# A nanobody against a putative pterin-4-alpha-carbinolamine dehydratase

The binder covered a largely hydrophobic helical face of its target, a putative pterin-4-alpha-carbinolamine dehydratase from Alphaproteobacteria, along with a neighbouring strand and the loops at either end of it. All structures and binding effects described here were predicted by computation, and none was measured in a laboratory.

Target sequence: MATKLTSEELNDAVGGLDGWTKVDGRDAIEKTFKFADFGAAFAFMTEVAAKADAMDHHPEWFNVYSTVKVTLATHDAGGVTGLDIELAKFMDAAA

Starting nanobody (VHH): QVQLQESGGGLVQPGGSLRLSCIASGRIDDDYIMGWFRQVPGKERTFVSGIFWADERTYYVNSVKGRFTISRDRAKNTVYLQMNSLKPEDTAVYYCAALDFKETKVYWGQGTQVTVSS

Folding the sequences together gives this model.
Amino acid sequence: MATKLTSEELNDAVGGLDGWTKVDGRDAIEKTFKFADFGAAFAFMTEVAAKADAMDHHPEWFNVYSTVKVTLATHDAGGVTGLDIELAKFMDAAA
Amino acid sequence: QVQLQESGGGLVQPGGSLRLSCIASGRIDDDYIMGWFRQVPGKERTFVSGIFWADERTYYVNSVKGRFTISRDRAKNTVYLQMNSLKPEDTAVYYCAALDFKETKVYWGQGTQVTVSS
Repeated sequence: MATKLTSEELNDAVGGLDGWTKVDGRDAIEKTFKFADFGAAFAFMTEVAAKADAMDHHPEWFNVYSTVKVTLATHDAGGVTGLDIELAKFMDAAA
Repeated sequence: QVQLQESGGGLVQPGGSLRLSCIASGRIDDDYIMGWFRQVPGKERTFVSGIFWADERTYYVNSVKGRFTISRDRAKNTVYLQMNSLKPEDTAVYYCAALDFKETKVYWGQGTQVTVSS
């Protein structure tokens, strides 16, 4: 069972990520990914979907053309957990 | 769960045409993005074309624009790729992909070989 990060742990984890920020008014993190074209965005989304399915942990995301907006939180924990950080790192590497 | 089966590949001369089909088993909802990727041995799978199931918005990699047309038939649960004016560089295994955006799941077909050679 993934454990919700403390505020201090969350600040440290987000500080170690590239371009992720905390969501105002919610225990969640977010990042907007921009790609050169839709093909790159689609390929990114397929890689992330495969990883998310393997983790049984899924992003909240939105796609318009070459842009993918992502929000990560763990519903069962009521906030951000290590699963969200792991998926954020994977997304950064896949982008 | 969705299973995808491609068909329509084969050997064709340069300048020729092929039509690929991808039949989905299972229901494709309006949250799906369907597409075609291709892979040359020793290289990564690359995007060819995509279509949004809901409104049929289409996208193409630049090298195929004007030659390839993606379409779908909602009643047959099928996506097509009409490939015209084929070139040797189009030679690859073509894979159908279905992205269930809502459930964050991706499905792949087994691939169909397209070979463009004289």

Residues were numbered sequentially along each chain, without an antibody numbering scheme. At the start, the binder's CDR2 lay against target F38 and Y65, while CDR1 and the framework covered target F42 and nearby helix residues. CDR3 reached from the helix to target H58, P59 and W61. Each step was built on the incumbent, the best design up to then, and compared with it.

## CDR2 and CDR3 along the helix and strand

Step 1 combined F52Y in CDR2 with T104A in CDR3, and the pair outperformed the starting design by a wide margin in silico. Binder Y52 kept the phenylalanine's contact with target F38 and added hydrogen bonds to target N63 and the backbone of Y65. Binder A104 still rested against target H58, P59 and W61, but no longer reached A49. The new hydroxyl plausibly anchored CDR2 and the smaller residue may have eased the fit of CDR3, though their shares could not be separated. Both substitutions were carried forward.

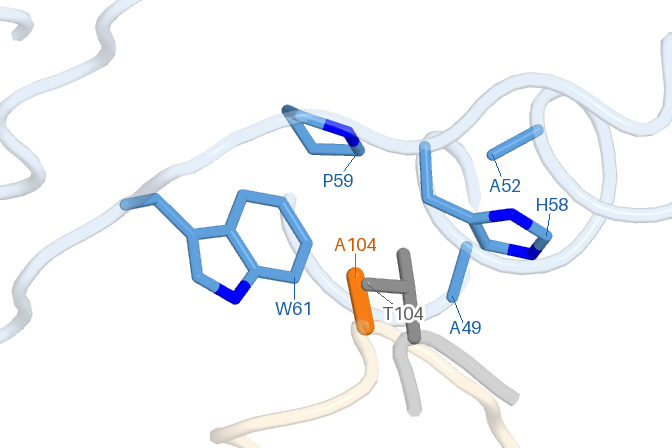
Binder T104A beside target A49, A52, H58, P59 and W61, with the old side chain in gray, the new one in orange and target residues in blue. Each close-up shows one of several predicted models, with close polar atoms joined by dashes; the discussion ignores those that don't recur across predictions.

In step 2, L99T in CDR3 made the design much less likely to bind, by the model. The leucine had lain against target F42 and M45, whereas the threonine variant could not be placed reliably. A shorter, more polar side chain probably covered this hydrophobic patch poorly.

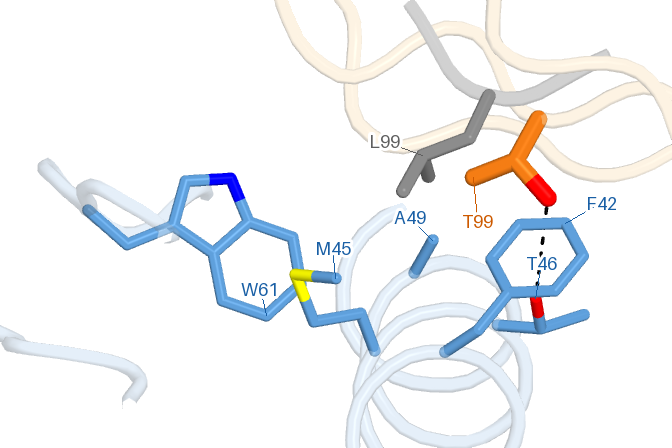
Binder L99T with target F42, M45, T46, A49 and W61.

Step 3 introduced V106Y, also in CDR3, and was expected to give a far weaker binder. Valine had fitted against target T46, A49 and A50, and with tyrosine no dependable complex emerged. This close approach to the helix likely left too little room for a ring.

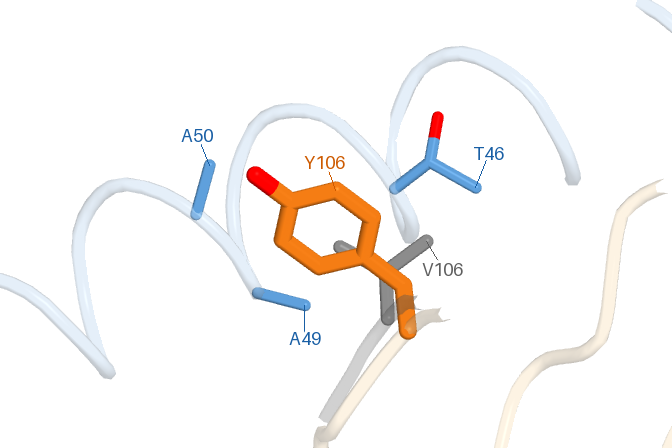
Binder V106Y with target T46, A49 and A50.

With F101Y, the CDR3 substitution of step 4, the design performed about the same in silico, and the incumbent stayed. Tyrosine preserved the backbone hydrogen bond to target W61 and the contacts with W61, F62 and N63. It gained a hydrogen bond to the backbone of target N63 but lost touch with M45, changes that may have offset each other.

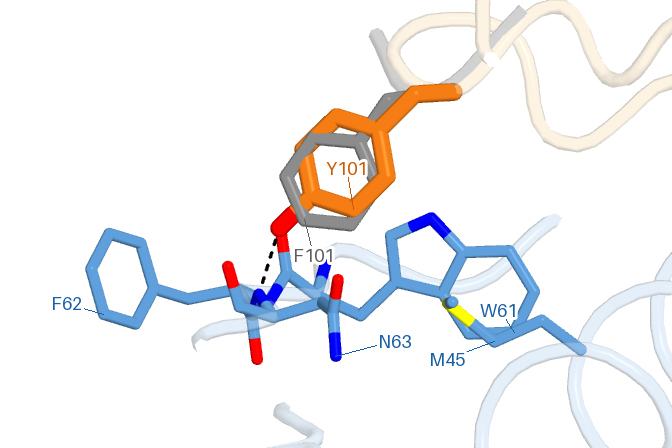
Binder F101Y with target M45, W61, F62 and N63.

Step 5, V106L, underperformed in silico. Of the valine's partners on the target, leucine kept T46 and lost A49 and A50, and binder F101 also came away from target M45 and N63. As with tyrosine, extra bulk seemed to suit this site poorly, here perhaps by shifting CDR3.

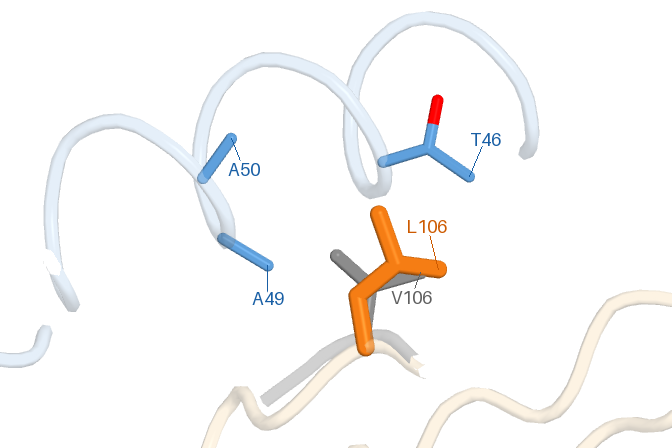
Binder V106L with target T46, A49 and A50.

## The surface around target F38, F42 and W61

Y59I in CDR2, tried in step 6, was expected to make a much weaker binder. The tyrosine had touched both F38 and Y65 of the target, but isoleucine reached only F38. Binder Y52 also lost its hydrogen bond to the target Y65 backbone, suggesting that the ring at 59 helped seat the whole loop.

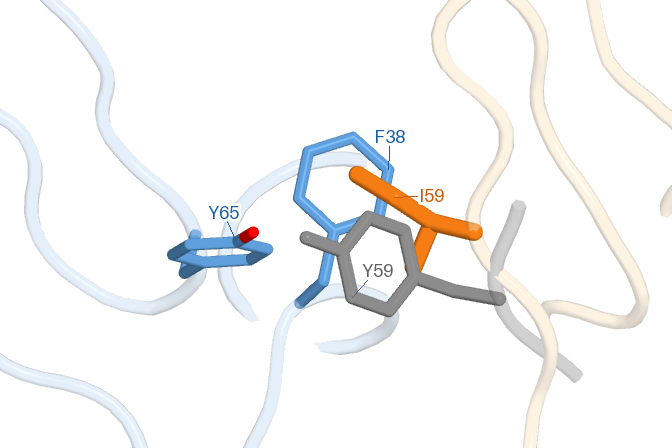
Binder Y59I with target F38 and Y65.

Step 7 placed G35L in CDR1, and by the model binding became far less likely. Glycine had only grazed target F42, and the leucine variant had no credible binding arrangement. The absence of a side chain may have been what left room for the target's ring.

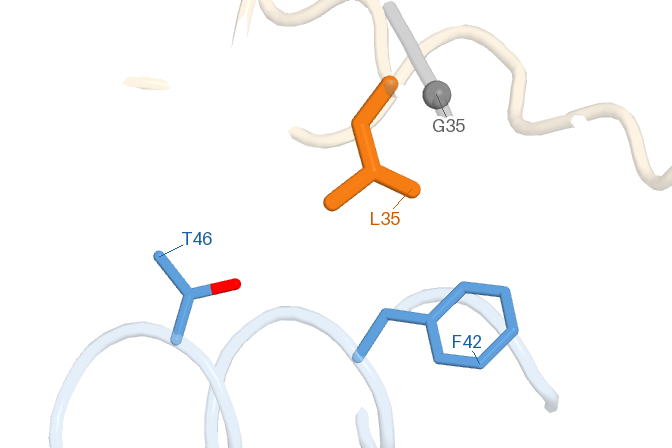
Binder G35L with target F42 and T46.

Step 8 paired the reversion Y52F with L99F, and the result fell far short of the incumbent in silico. Binder F52 still met target F38 but could not make the hydrogen bonds to N63 and the Y65 backbone. Binder F99 retained target F42 and M45 and spread onto T46 and W61. This wider contact did not rescue the design, and the lost hydroxyl, crowding at 99 or both could have been responsible.

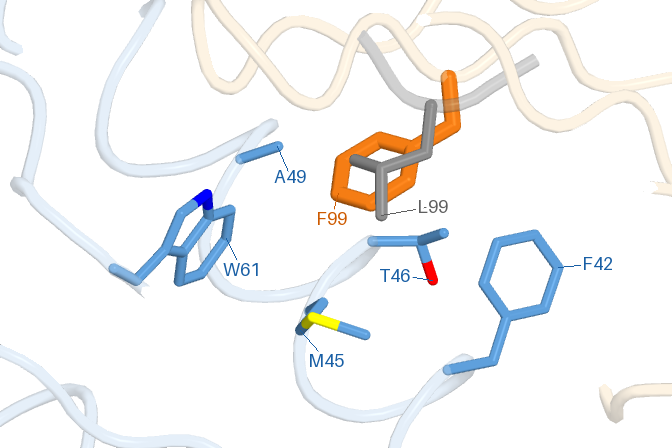
Binder L99F with target F42, M45, T46, A49 and W61.

After A104L in step 9, the design was expected to be a far weaker binder. Leucine touched the same target residues as alanine, H58, P59 and W61, yet binder Y52 lost its hydrogen bond to the target Y65 backbone. A larger side chain here may have tilted the nanobody enough to disturb CDR2.

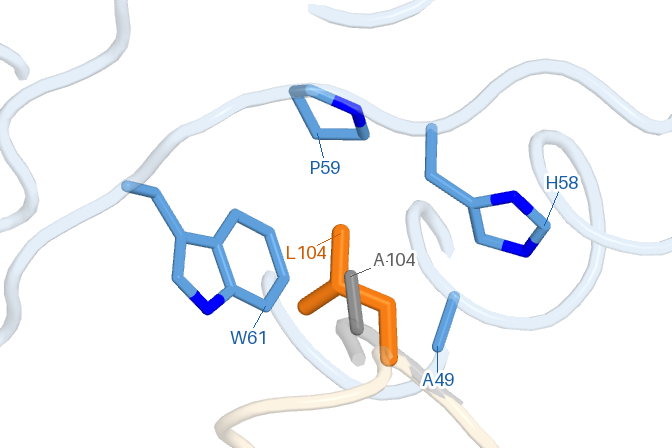
Binder A104L with target H58, P59 and W61.

Step 10 tested G35Y, which underperformed heavily in silico. Where glycine had brushed target F42, tyrosine left the model unable to settle on a complex. Together with the leucine result, this pointed to a lack of space.

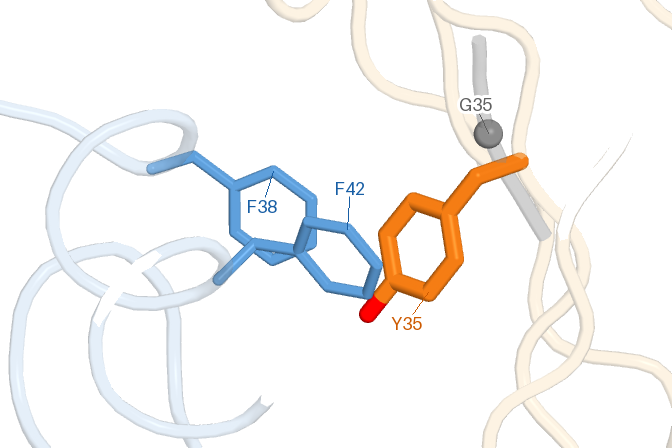
Binder G35Y with target F38 and F42.

G50S and Y59L entered CDR2 together in step 11, leaving the design much less likely to bind, by the model. Binder G50 had been in marginal contact with target F38, and binder Y59 had covered F38 and Y65. The variant yielded no trustworthy placement, so the damage could not be traced to either site.

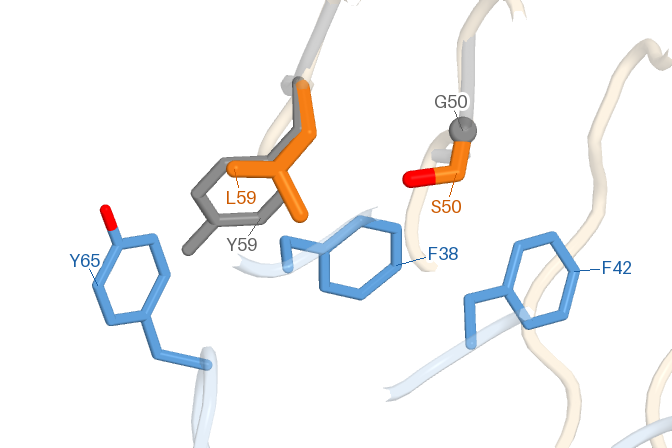
Binder Y59L and G50S with target F38, F42 and Y65, the variant laid onto the earlier design's pose.

Step 12 took Y59L alone, and it too was expected to be a much weaker binder. Leucine still touched target F38 and Y65, so the contacts did not explain the loss. Given the isoleucine result, a flat aromatic ring may have suited these aromatic neighbours better than a branched chain. Y59L thus did harm by itself, leaving the effect of G50S unknown.

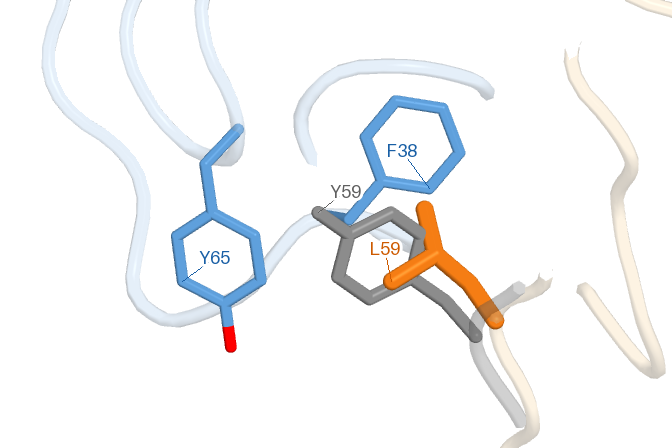
Binder Y59L with target F38 and Y65.

In step 13, L99I underperformed by a large margin in silico. Isoleucine held on to target F42 but exchanged M45 for T46. Since the two side chains are isomers, hydrophobicity alone was apparently insufficient. Isoleucine, like threonine, branches close to the backbone, which may have limited its reach toward M45.

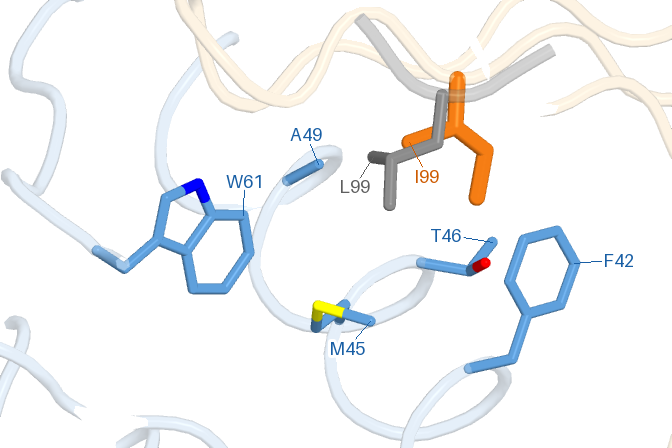
Binder L99I with target F42, M45, T46, A49 and W61.

## The rim and the hydrophobic centre

Step 14 made E103L in CDR3, and the design became more likely to bind, by the model. Both the incumbent's glutamate and the new leucine only skimmed target H58, so direct contacts offered no explanation. Removing a charge at the rim or altering the loop's preferred shape might have helped. This variant became the incumbent.

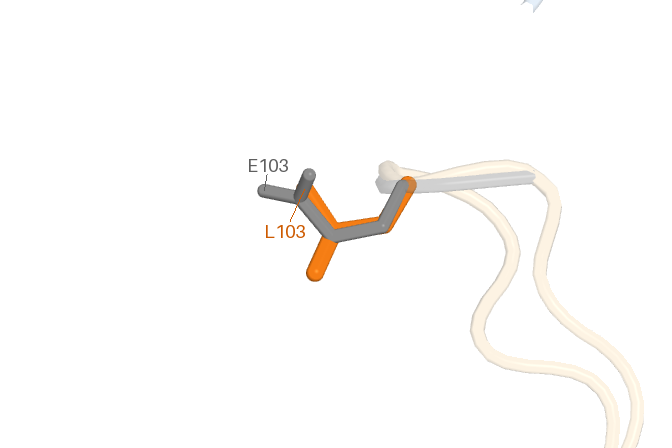
Binder E103L, with no target residue close enough to be drawn.

Step 15 joined Y59H with L99N and was expected to produce a far weaker binder. Binder Y59 had lain on target F38 and Y65, and binder L99 on target F42 and M45. With smaller, more polar residues at both sites, no reliable complex was predicted. Either substitution could have weakened the hydrophobic packing.

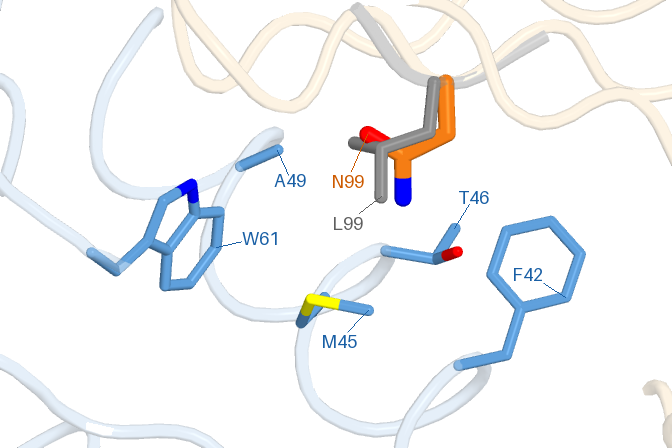
Binder L99N with target F42, M45, T46, A49 and W61.

I33R in CDR1, the substitution of step 16, greatly underperformed in silico. Isoleucine had contacted target F38 and F42, and arginine kept only F42. Binder F37 picked up target T46, but binder F47 left target F38, and binder Y52 lost its hydrogen bonds to target N63 and Y65. A long, charged side chain among these rings probably disrupted the surrounding fit.

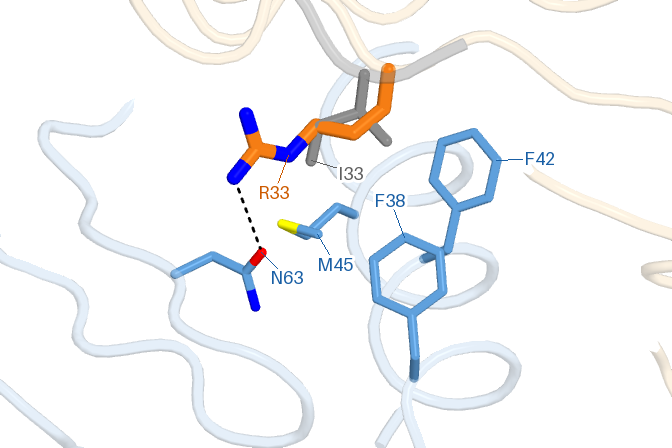
Binder I33R with target F38, F42, M45 and N63.

Step 17 repeated G35L, now alongside L103, and the design was again far less likely to bind, by the model. The glycine's faint contact with target F42 once more gave way to an uncertain placement, consistent with crowding that the rim substitution did not relieve.

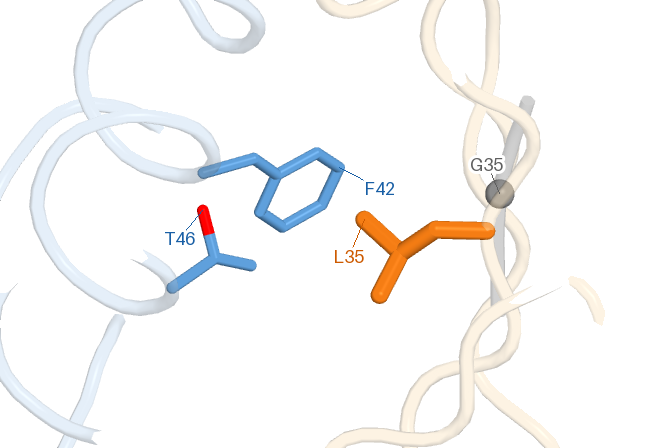
Binder G35L with target F42 and T46.

In step 18, F101L was expected to give a much stronger binder. Leucine kept the contact with target M45 and the backbone hydrogen bond to W61, while giving up the ring's packing against W61, F62 and N63. The contacts alone did not account for the gain. Since phenylalanine and tyrosine had fared alike, a smaller, more flexible side chain may have let CDR3 settle more comfortably. The substitution was carried forward.

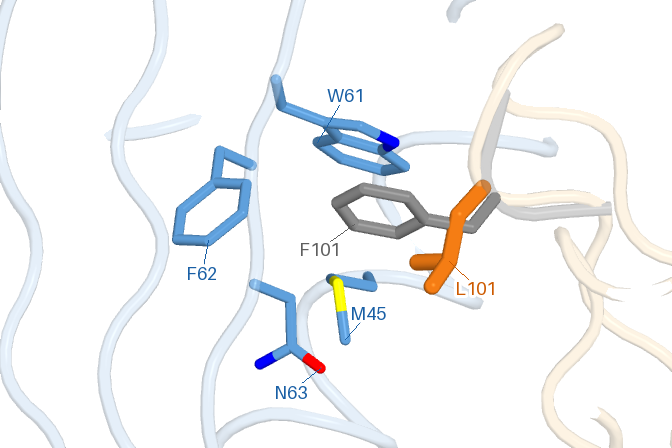
Binder F101L with target M45, W61, F62 and N63.

Step 19, G50R in CDR2, fell well below the incumbent in silico, a large loss. Glycine had sat just within reach of target F38, and the arginine variant found no convincing position on the target. Bulk and charge were probably both hard to accommodate there.

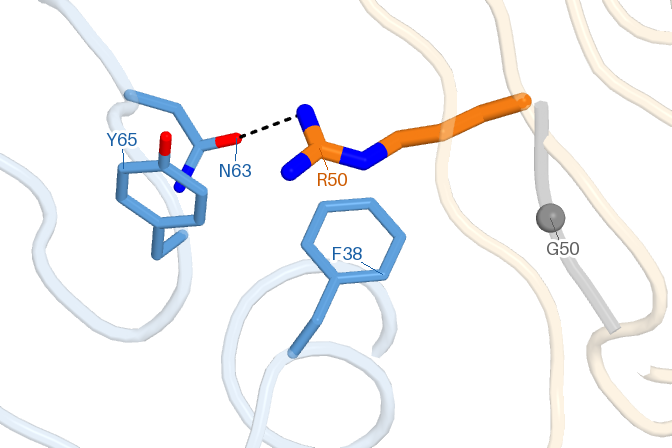
Binder G50R with target F38, N63 and Y65.

## The complex and the target's preferences

The best design overall came from step 18 and carried F52Y, F101L, E103L and T104A. It was expected to be a far stronger binder than the starting nanobody, and its interface was predicted with confidence.

Final sequence: QVQLQESGGGLVQPGGSLRLSCIASGRIDDDYIMGWFRQVPGKERTFVSGIYWADERTYYVNSVKGRFTISRDRAKNTVYLQMNSLKPEDTAVYYCAALDLKLAKVYWGQGTQVTVSS

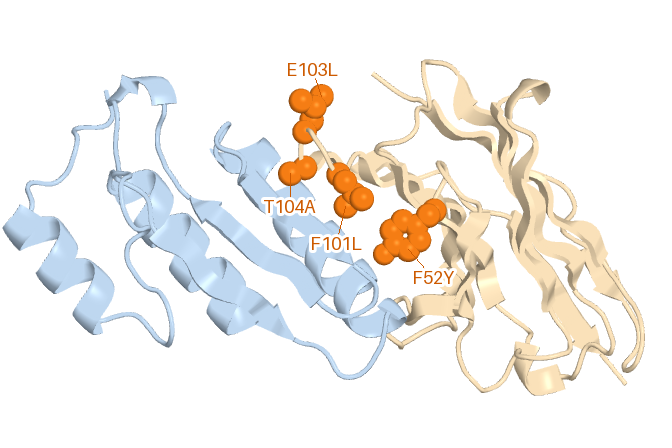
The whole final complex, with the target in pale blue, the binder in pale orange and the side chains that differ from the start as orange spheres.

The predictions favored close-fitting hydrophobic cover for target F38, F42, M45 and T46, supplied by binder I33, F37, F47, L99, L101 and W108. Of these, F37, F47 and W108 were never varied. Leucine was the preferred residue at binder 99 and 101, and also beat glutamate at 103 for reasons that remained unclear.

In CDR2, the predictions favored tyrosine at 59, against target F38 and Y65. The best design also had tyrosine at 52, hydrogen bonded to target N63 and the Y65 backbone, although that substitution was never tested alone. Binder R57 added a hydrogen bond to target Y65, and binder K105 formed a salt bridge with target D53; neither was probed.

Small residues were favored where the chains came close: glycine at binder 35 and 50, alanine at 104 and valine at 106. The changes to avoid, by the model, were added bulk at those sites, arginine at 33, an aliphatic residue at 59, and threonine or isoleucine at 99. Throughout, a good fit appeared to matter more than touching additional target residues.